# Tuning a nanobody against a Bacillota DNA lyase

The target is a DNA-(apurinic or apyrimidinic site) lyase from Bacillota.

Target sequence: MKVDFVDGNIIVTDVECFSLALSLDCGQAFRWRQNAGVWRGVVKDKELFVSQEKEKLIFYNLKKDDLPFWIKYFDLERDYRGILDTLMCDESLNTACREYYGIRILRQEPWEALCSFIISSNNNIPRIKGIIERLCRLFGNRISEEAWAFPTVKQLSHLSPEDLAPIRAGFRSKYIVDAVQKINKEEVSLERIKGLAYEDAKLELMKIKGVGEKVADCALLYGFNYLETFPKDVWVKRVLSELYPEGLPECVNGYKGIAQQYLFHWRRNRTN

Starting nanobody, numbered sequentially along the chain: EVQLVESGGGLVQAGGSLRLSCVASGITIRNRLMAWYRQPPGNERDWVATISGSITKYADSVKGRFTVSRDNAKNTLYLQMNSLEPEDTATYYCWDHLKQIWGQGTLVTVSS

Predicted complex (target, then binder):
């Protein structure tokens, strides 16, 4: 990758095996919107405007010191070409990887990912985005004229489920409050999870009310970069029964989360 | 407080040219991420062009015919429209991405 600075913008060239649009619109993140060929999002306390032209990323009005954060967030330094070549050992994965070439697993913030996937339970993407937007506007710090940071655990620490009524999360409000309380009391430690093996990390997260296996796996995959994690939803379970009744091929070992993202997106967009 | 005022619209024959202006107040347009949109009669707003500093992008339908530029001293954004077609008939708006605000628009009518 090569970096150039032009009039307060940062241009990153020679970006291979990456699609900004596919990565931001494949169901892993909920704070991104596209307008006028430009994607806008907020991660942590950072607002970004970014676009892509082929192998060129344009970061608009971005300070030089903030670029490493976004290089990490988009996982741009990982050899995805090598990973996808390995996954293509399998015919179905080869088809999915070719059709949706350039999806990357975003390296999201742990609390933000956990909270977002609690909100995602029994929910649809437009409603999830609306709830998260209201949560941030009501309880997060304002970082620009039209951007609010994701509220920290500390900022939510004194709220009851009733205090969350304005975000319109319904039954999920009590699960958000339970997560906040258990993290504050260190019954669940997001820092400890970074150092745990997958099975122990999953058990730690599942101490939270409303966090079952799927929500825990999503949080580990997207918030902690546990690339072995394989979240199972209705579409992924259908793929497993139809195409992999004897289990996933060995070539996915180490990268099951990446394989899952391609299979999920591919199966969801096929006929019916 | 913050205002975007478009001007320069009018009636023009197909094949003609027109230059639109968008004067900004309450913000400084130097290096700012700005855009032009258009709304054809009875249709939704469509993206036309984007500018940030010297970086420009264009919708496929206008590439090679339209040019976006700015004059920082006048705090003004321009859209130079050449080789106009009847399909370019629309109300044209400038847009500030950061404030997410529109101007009032200027009507362009291209007669065949």
């Amino acid at each position: 990758m090569k970096v150039d600075f032009v009039d307060g913008n940062i241009i990153v060239t020679d970006v291979e095996c990456f699609s900004l649009a596919l990565s931001l619109d494949c169901g892993q993140a909920f704070r991104w919107r596209q307008n006028a060929g430009v994607w806008r999002g907020v991660v942590k306390d950072k607002e970004l405007f970014v676009s892509q032209e082929k192998e060129k990323l344009i970061f608009y009005n971005l300070k030089k010191d903030d670029l490493p954060f976004w290089i990490k967030y988009f996982d741009l330094e990982r050899d995805y070409r090598g990973i996808l070549d390995t996954l293509m050992c399998d015919e179905s994965l080869n088809t999915a990887c070719r059709e949706y070439y350039g999806i990357r697993i975003l390296r999201q913030e742990p609390w933000e990912a956990l909270c977002s996937f609690i909100i995602s339970s029994n929910n649809n993407i437009p409603r999830i985005k609306g709830i998260i937007e209201r949560l941030c506007r009501l309880f997060g710090n304002r970082i620009s004229e039209e951007a609010w940071a994701f509220p920290t655990v500390k900022q939510l620490s004194h709220l009851s489920p009733e205090d969350l009524a304005p975000i319109r999360a319904g039954f999920r409000s009590k699960y958000i409050v339970d997560a906040v309380q258990k993290i504050n009391k260190e019954e669940v430690s997001l820092e400890r999870i970074k150092g745990l093996a997958y099975e122990d990390a999953k058990l730690e997260l599942m101490k939270i009310k409303g966090v079952g296996e799927k929500v825990a796996d999503c949080a580990l995959l997207y918030g902690f970069n546990y690339l072995e994690t394989f979240p199972k939803d209705v579409w992924v379970k259908r793929v497993l029964s139809e195409l992999y009744p004897e289990g996933l091929p060995e070539c996915v070992n180490g990268y099951k989360g990446i394989a899952q993202q391609y299979l999920f997106h591919w199966r969801r967009n096929r006929t019916n | 407080e913050v205002q975007l005022v478009e001007s320069g619209g009018g009636l023009v024959q197909a094949g003609g040219s027109l230059r639109l202006s968008c004067v900004a107040s309450g913000i400084t347009i130097r290096n700012r991420l700005m855009a032009w949109y258009r709304q054809p009669p009875g249709n939704e707003r469509d993206w036309v062009a984007t500018i940030s500093g010297s970086i420009t992008k264009y919708a496929d339908s206008v590439k090679g015919r339209f040019t976006v530029s700015r004059d920082n001293a006048k705090n003004t954004l321009y859209l130079q429209m050449n080789s106009l077609e009847p399909e370019d008939t629309a109300t044209y708006y400038c847009w500030d991405h950061l404030k997410q605000i529109w101007g009032q628009g200027t009507l362009v009518t291209v007669s065949s």

All structures here are computed, so read every effect on binding as a prediction rather than a measurement.

## CDR3 beside target F49

The first mutant changes the binder's H to I at position 97 and L to Q at position 98. Both original residues rest against target F49, and H97 also touches target V38. Once these mutations are made, the binder is predicted to grip more tightly than the starting sequence.

I97 meets target A36 and F49, a patch that plausibly suits a nonpolar side chain, while Q98 stays against F49. Binder K57 gains a salt bridge to target E53, although hydrogen bonds to target N35 and G37 disappear. Neither mutation can take sole credit, and together they define the new parent sequence.

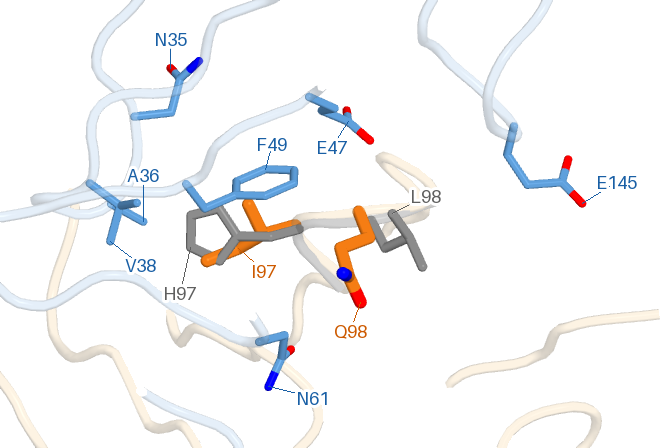
H to I at position 97 and L to Q at position 98 near target A36, V38 and F49, with old side chains gray, new ones orange and target residues blue. These views use one predicted model apiece and draw its polar contacts as dashes; the description keeps to bonds found in a majority of the models.

## CDR2 around target N9 and A36

Next come S to E at position 52 and Q to R at position 98. Binder S52 hydrogen-bonds to target N9 through its side chain and backbone and touches target Y60, while Q98 lies against target F49. In a word, the prediction is worse, and by a wide margin. No reliable binding arrangement emerges. A long, charged glutamate may not fit serine's place, though the arginine could also contribute. The parent sequence stays.

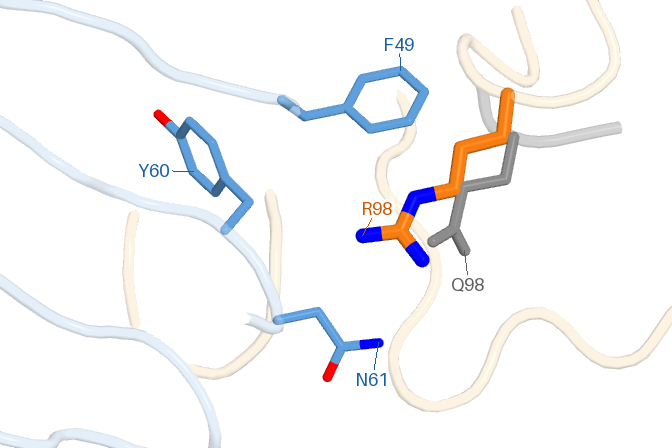
Q to R at position 98, with target F49, Y60 and N61.

Let's talk about T to G at position 50 and I to L at position 55. Binder T50 hydrogen-bonds to the backbone of target A36, and I55 nestles against target N9, I11 and I58. The pair badly hurts predicted binding and is dropped. The binder's placement becomes uncertain, but chemistry suggests causes: glycine has no hydroxyl to offer, and leucine branches differently from isoleucine.

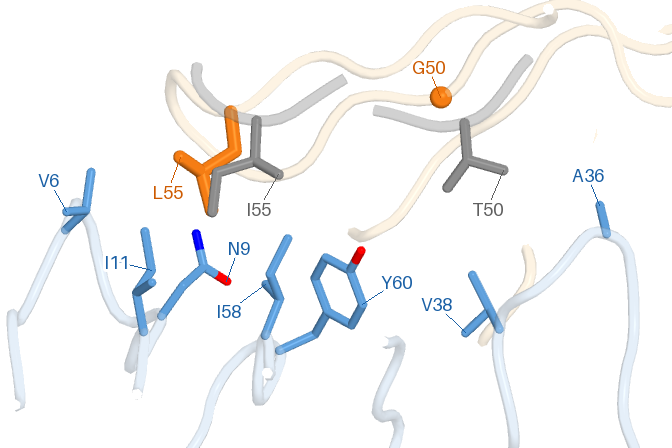
T to G at position 50 and I to L at position 55, with target N9, I11, A36 and I58.

Another mutant combines S to I at position 52 with T to D at position 56. Binder S52 bonds to target N9, whereas T56 only grazes target E53. With these mutations, the binder is expected to hold far more loosely than the parent sequence, which is kept. No dependable complex is predicted. Isoleucine cannot supply serine's side-chain hydrogen bond, and aspartate may be repelled by E53.

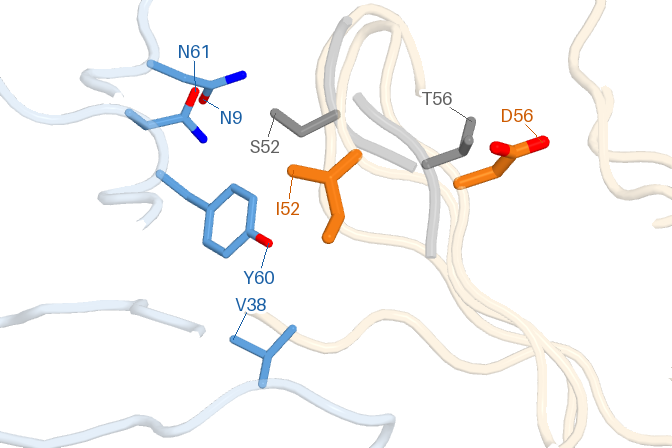
S to I at position 52 and T to D at position 56, with target N9, V38, Y60 and N61.

## CDR3 near target R40, and CDR1

Now take I to L at position 97 and Q to E at position 100. Binder I97 touches target A36 and F49, and Q100 sits against target E146. The one-word forecast is better, making this mutant the parent sequence.

L97 contacts target A36 and V38, and the backbones of binder residues 97 and 98 hydrogen-bond to target R40. E100 forms salt bridges with target R33 and R40. These gains probably outweigh the like charge of nearby E146 and a lost contact between binder N31 and target D7.

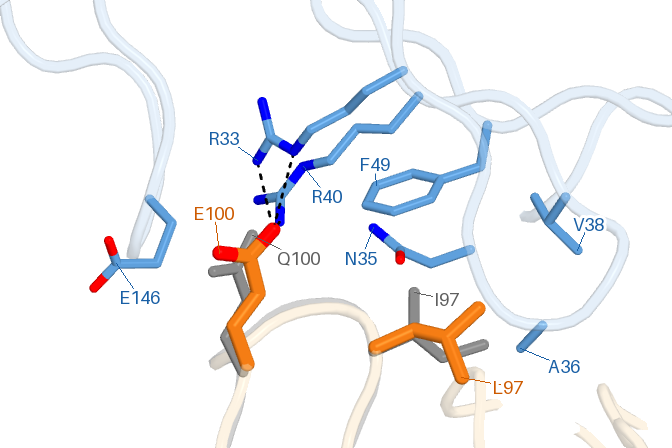
I to L at position 97 and Q to E at position 100, with target R33, A36, V38, R40, F49 and E146.

Consider R to K at position 30 and Q to Y at position 98. Binder R30, in CDR1, has no lasting contact with the target, while Q98 touches target F49 and bonds to R40 through its backbone. The pair helps predicted binding, and both mutations enter the parent sequence.

K30 also makes no stable contact, and Y98 keeps glutamine's partners. Binder N31 regains target D7, and binder L33 reaches target V38. An aromatic ring may suit F49 better, but this mutant does not isolate that effect.

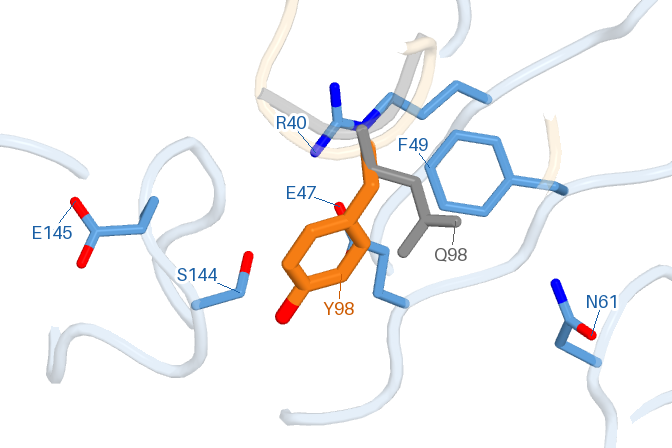
Q to Y at position 98, with target R40, E47 and F49.

## CDR2 together with the other loops

The next mutations are S to T at position 52 and L to I at position 97. Binder S52 bonds to target N9, and L97 leans on target A36 and V38. Once they are made, the modeled grip is far looser, so the parent sequence stands.

T52 still touches target Y60 but no longer bonds to N9, and binder K57 loses its salt bridge. I97 trades A36 for F49. Isoleucine at 97 was part of an earlier gain, so suspicion falls on threonine, whose extra methyl may disturb the local geometry.

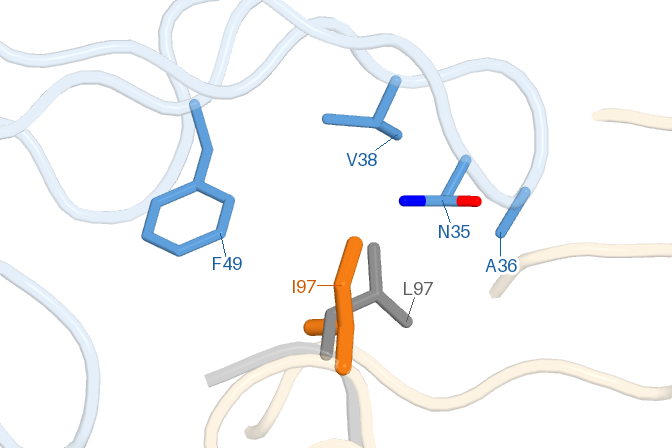
L to I at position 97, with target N35, A36, V38 and F49.

Now pair T to Y at position 50 with L to E at position 97. Both original residues engage target A36, T50 through a hydrogen bond and L97 through nonpolar contact. Summed up, the prediction is much worse, and neither is kept.

Y50 touches target A36 and V38 but bonds to the backbone of N35 instead, and binder framework residue Y37 loses its own bond to A36. E97 leaves A36 and V38 for F49. The large ring and a charge beside nonpolar residues may both be costly.

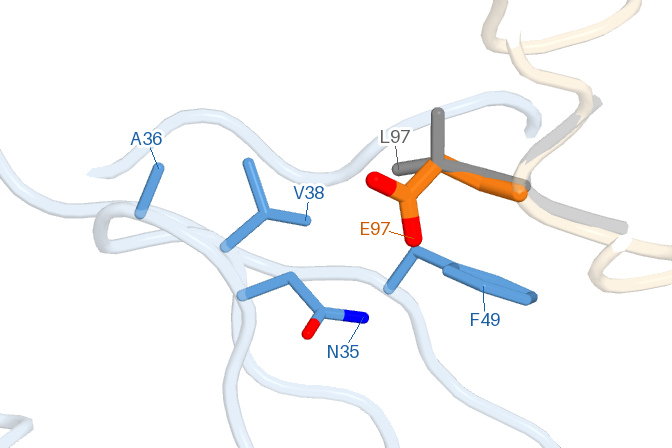
L to E at position 97, with target N35, A36, V38 and F49.

Let's turn to G to L at position 53 and I to M at position 55. Binder G53 just brushes target D7, while I55 contacts target N9, I11 and I58. These mutations sharply weaken predicted binding and are discarded. With no trustworthy placement to inspect, we can only guess that the loop needs glycine's flexibility, isoleucine's shape, or both.

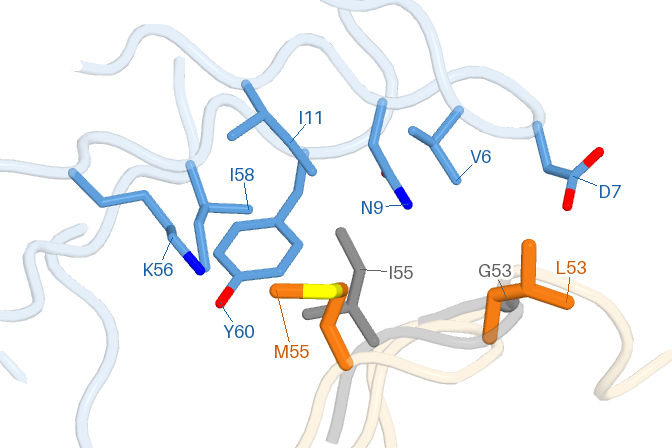
G to L at position 53 and I to M at position 55, with target D7, N9, I11 and I58.

Another mutant carries S to F at position 52 and E to F at position 100. Binder S52 bonds to target N9, and E100 pairs with target R33 and R40. With these rings in place, the binder is predicted to hold much less tightly than the parent sequence, which remains.

F52 touches target N9, Y60 and N61, and F100 touches target R40 and E146. The original hydrogen bonds and salt bridges vanish, as do binder N31's contacts with target D7 and N61. Added bulk seems a poor substitute for matched polar partners.

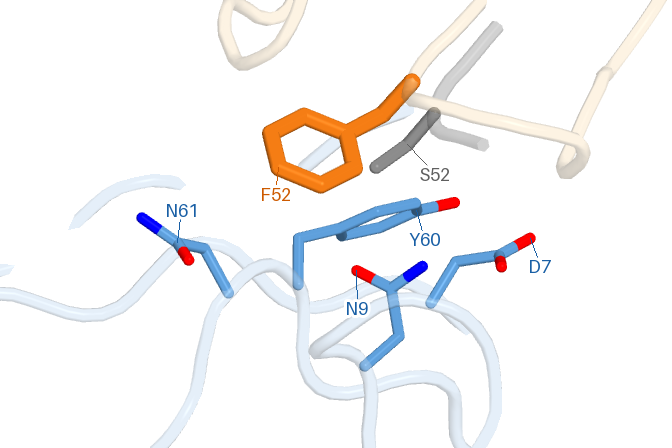
S to F at position 52, with target D7, N9, Y60 and N61.

Next are R to W at position 32 and T to A at position 50. Binder R32 skims target N61, and T50 bonds to the backbone of target A36. The computed verdict is worse, markedly so, and the parent sequence is unchanged. W32 likewise only skims N61, while A50 hardly reaches A36. The missing hydroxyl is a likely cause, though tryptophan may contribute.

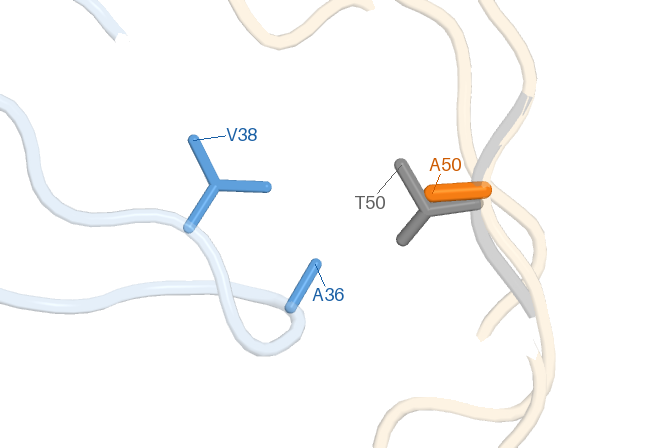
T to A at position 50, with target A36 and V38.

Consider S to T at position 52 again, now with L to V at position 97. The parent residues engage target N9 and the A36–V38 patch, respectively. The pair greatly harms predicted binding and is set aside.

T52 again touches target Y60 without bonding to N9, and the shorter V97 gives up A36 and V38 for F49. Binder K99 gains a salt bridge to target E145, but binder N31 loses its bond to target N61 and I55 parts from target I11. The repeated loss at N9 suggests that a hydroxyl alone is not enough.

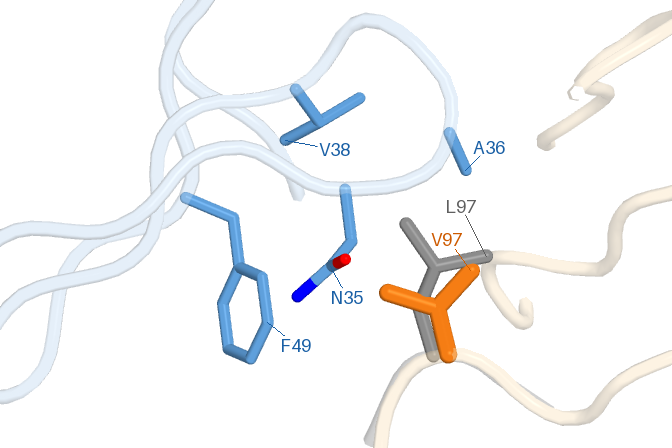
L to V at position 97, with target N35, A36, V38 and F49.

## CDR2 along target D7, I11 and E53

This mutant has G to I at position 53 and I to V at position 55. Binder G53 lies at the edge of target D7, and I55 meets target N9, I11 and I58. After these mutations, the expected grip is far weaker, so the parent sequence stays. The complex cannot be modeled reliably. Isoleucine may strain the loop, and valine may underfill its site.

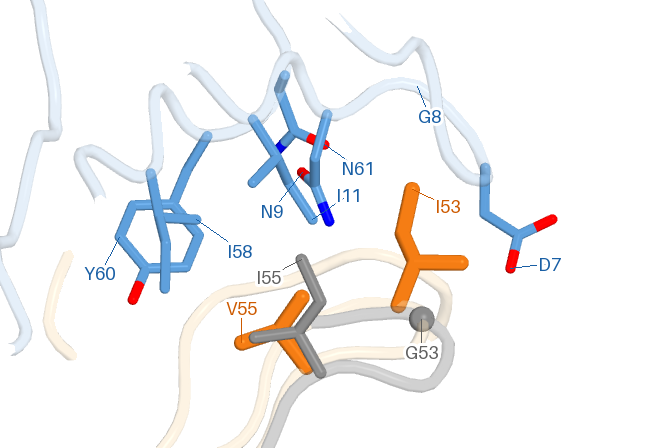
G to I at position 53 and I to V at position 55, with target D7, N9, I11 and I58.

Now take I to R at position 55 and K to R at position 57. Binder I55 sits against target I11 and I58, while K57 touches target G37 and forms a salt bridge with target E53. In a word, the prediction is worse, again by a lot, and both are rejected. No convincing arrangement appears. Position 57 keeps its charge, so a new charge beside the target's isoleucines is the likelier problem.

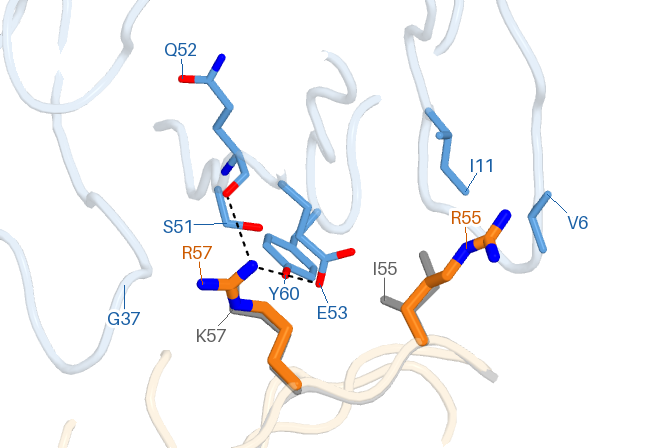
I to R at position 55 and K to R at position 57, with target I11, G37 and E53.

## The whole interface

The best design carries R to K at position 30, H to L at position 97, L to Y at position 98 and Q to E at position 100. It is predicted to bind far better than the start, with a confidently modeled interface.

Final sequence: EVQLVESGGGLVQAGGSLRLSCVASGITIKNRLMAWYRQPPGNERDWVATISGSITKYADSVKGRFTVSRDNAKNTLYLQMNSLEPEDTATYYCWDLYKEIWGQGTLVTVSS

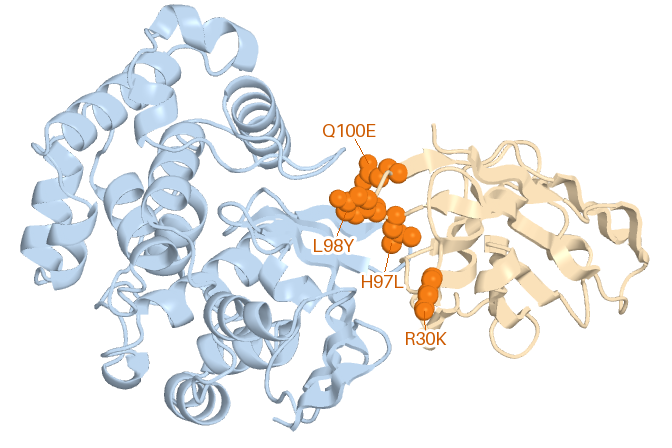
The final complex, with the target pale blue, the binder pale orange and side chains that differ from the start as orange spheres.

The predictions favor preserving the binder's CDR2: small, polar S52 and S54 bonding to target N9 and D7, T50 bonding to target A36, flexible G53, nonpolar I55 against target I11 and I58, and positive K57 beside target E53. Binder N31 and L33 in CDR1 and framework Y37 and W47 support this face. In CDR3, the predictions favor leucine at 97 against target A36 and V38, tyrosine at 98 against target F49, and an acid at 100 facing target R33 and R40.

They disfavor added bulk at binder positions 52 and 53, replacing T50, charge at 55 or 97, and even conservative swaps of S52 or I55. Because every mutant pairs its mutations, each single-position preference remains an inference.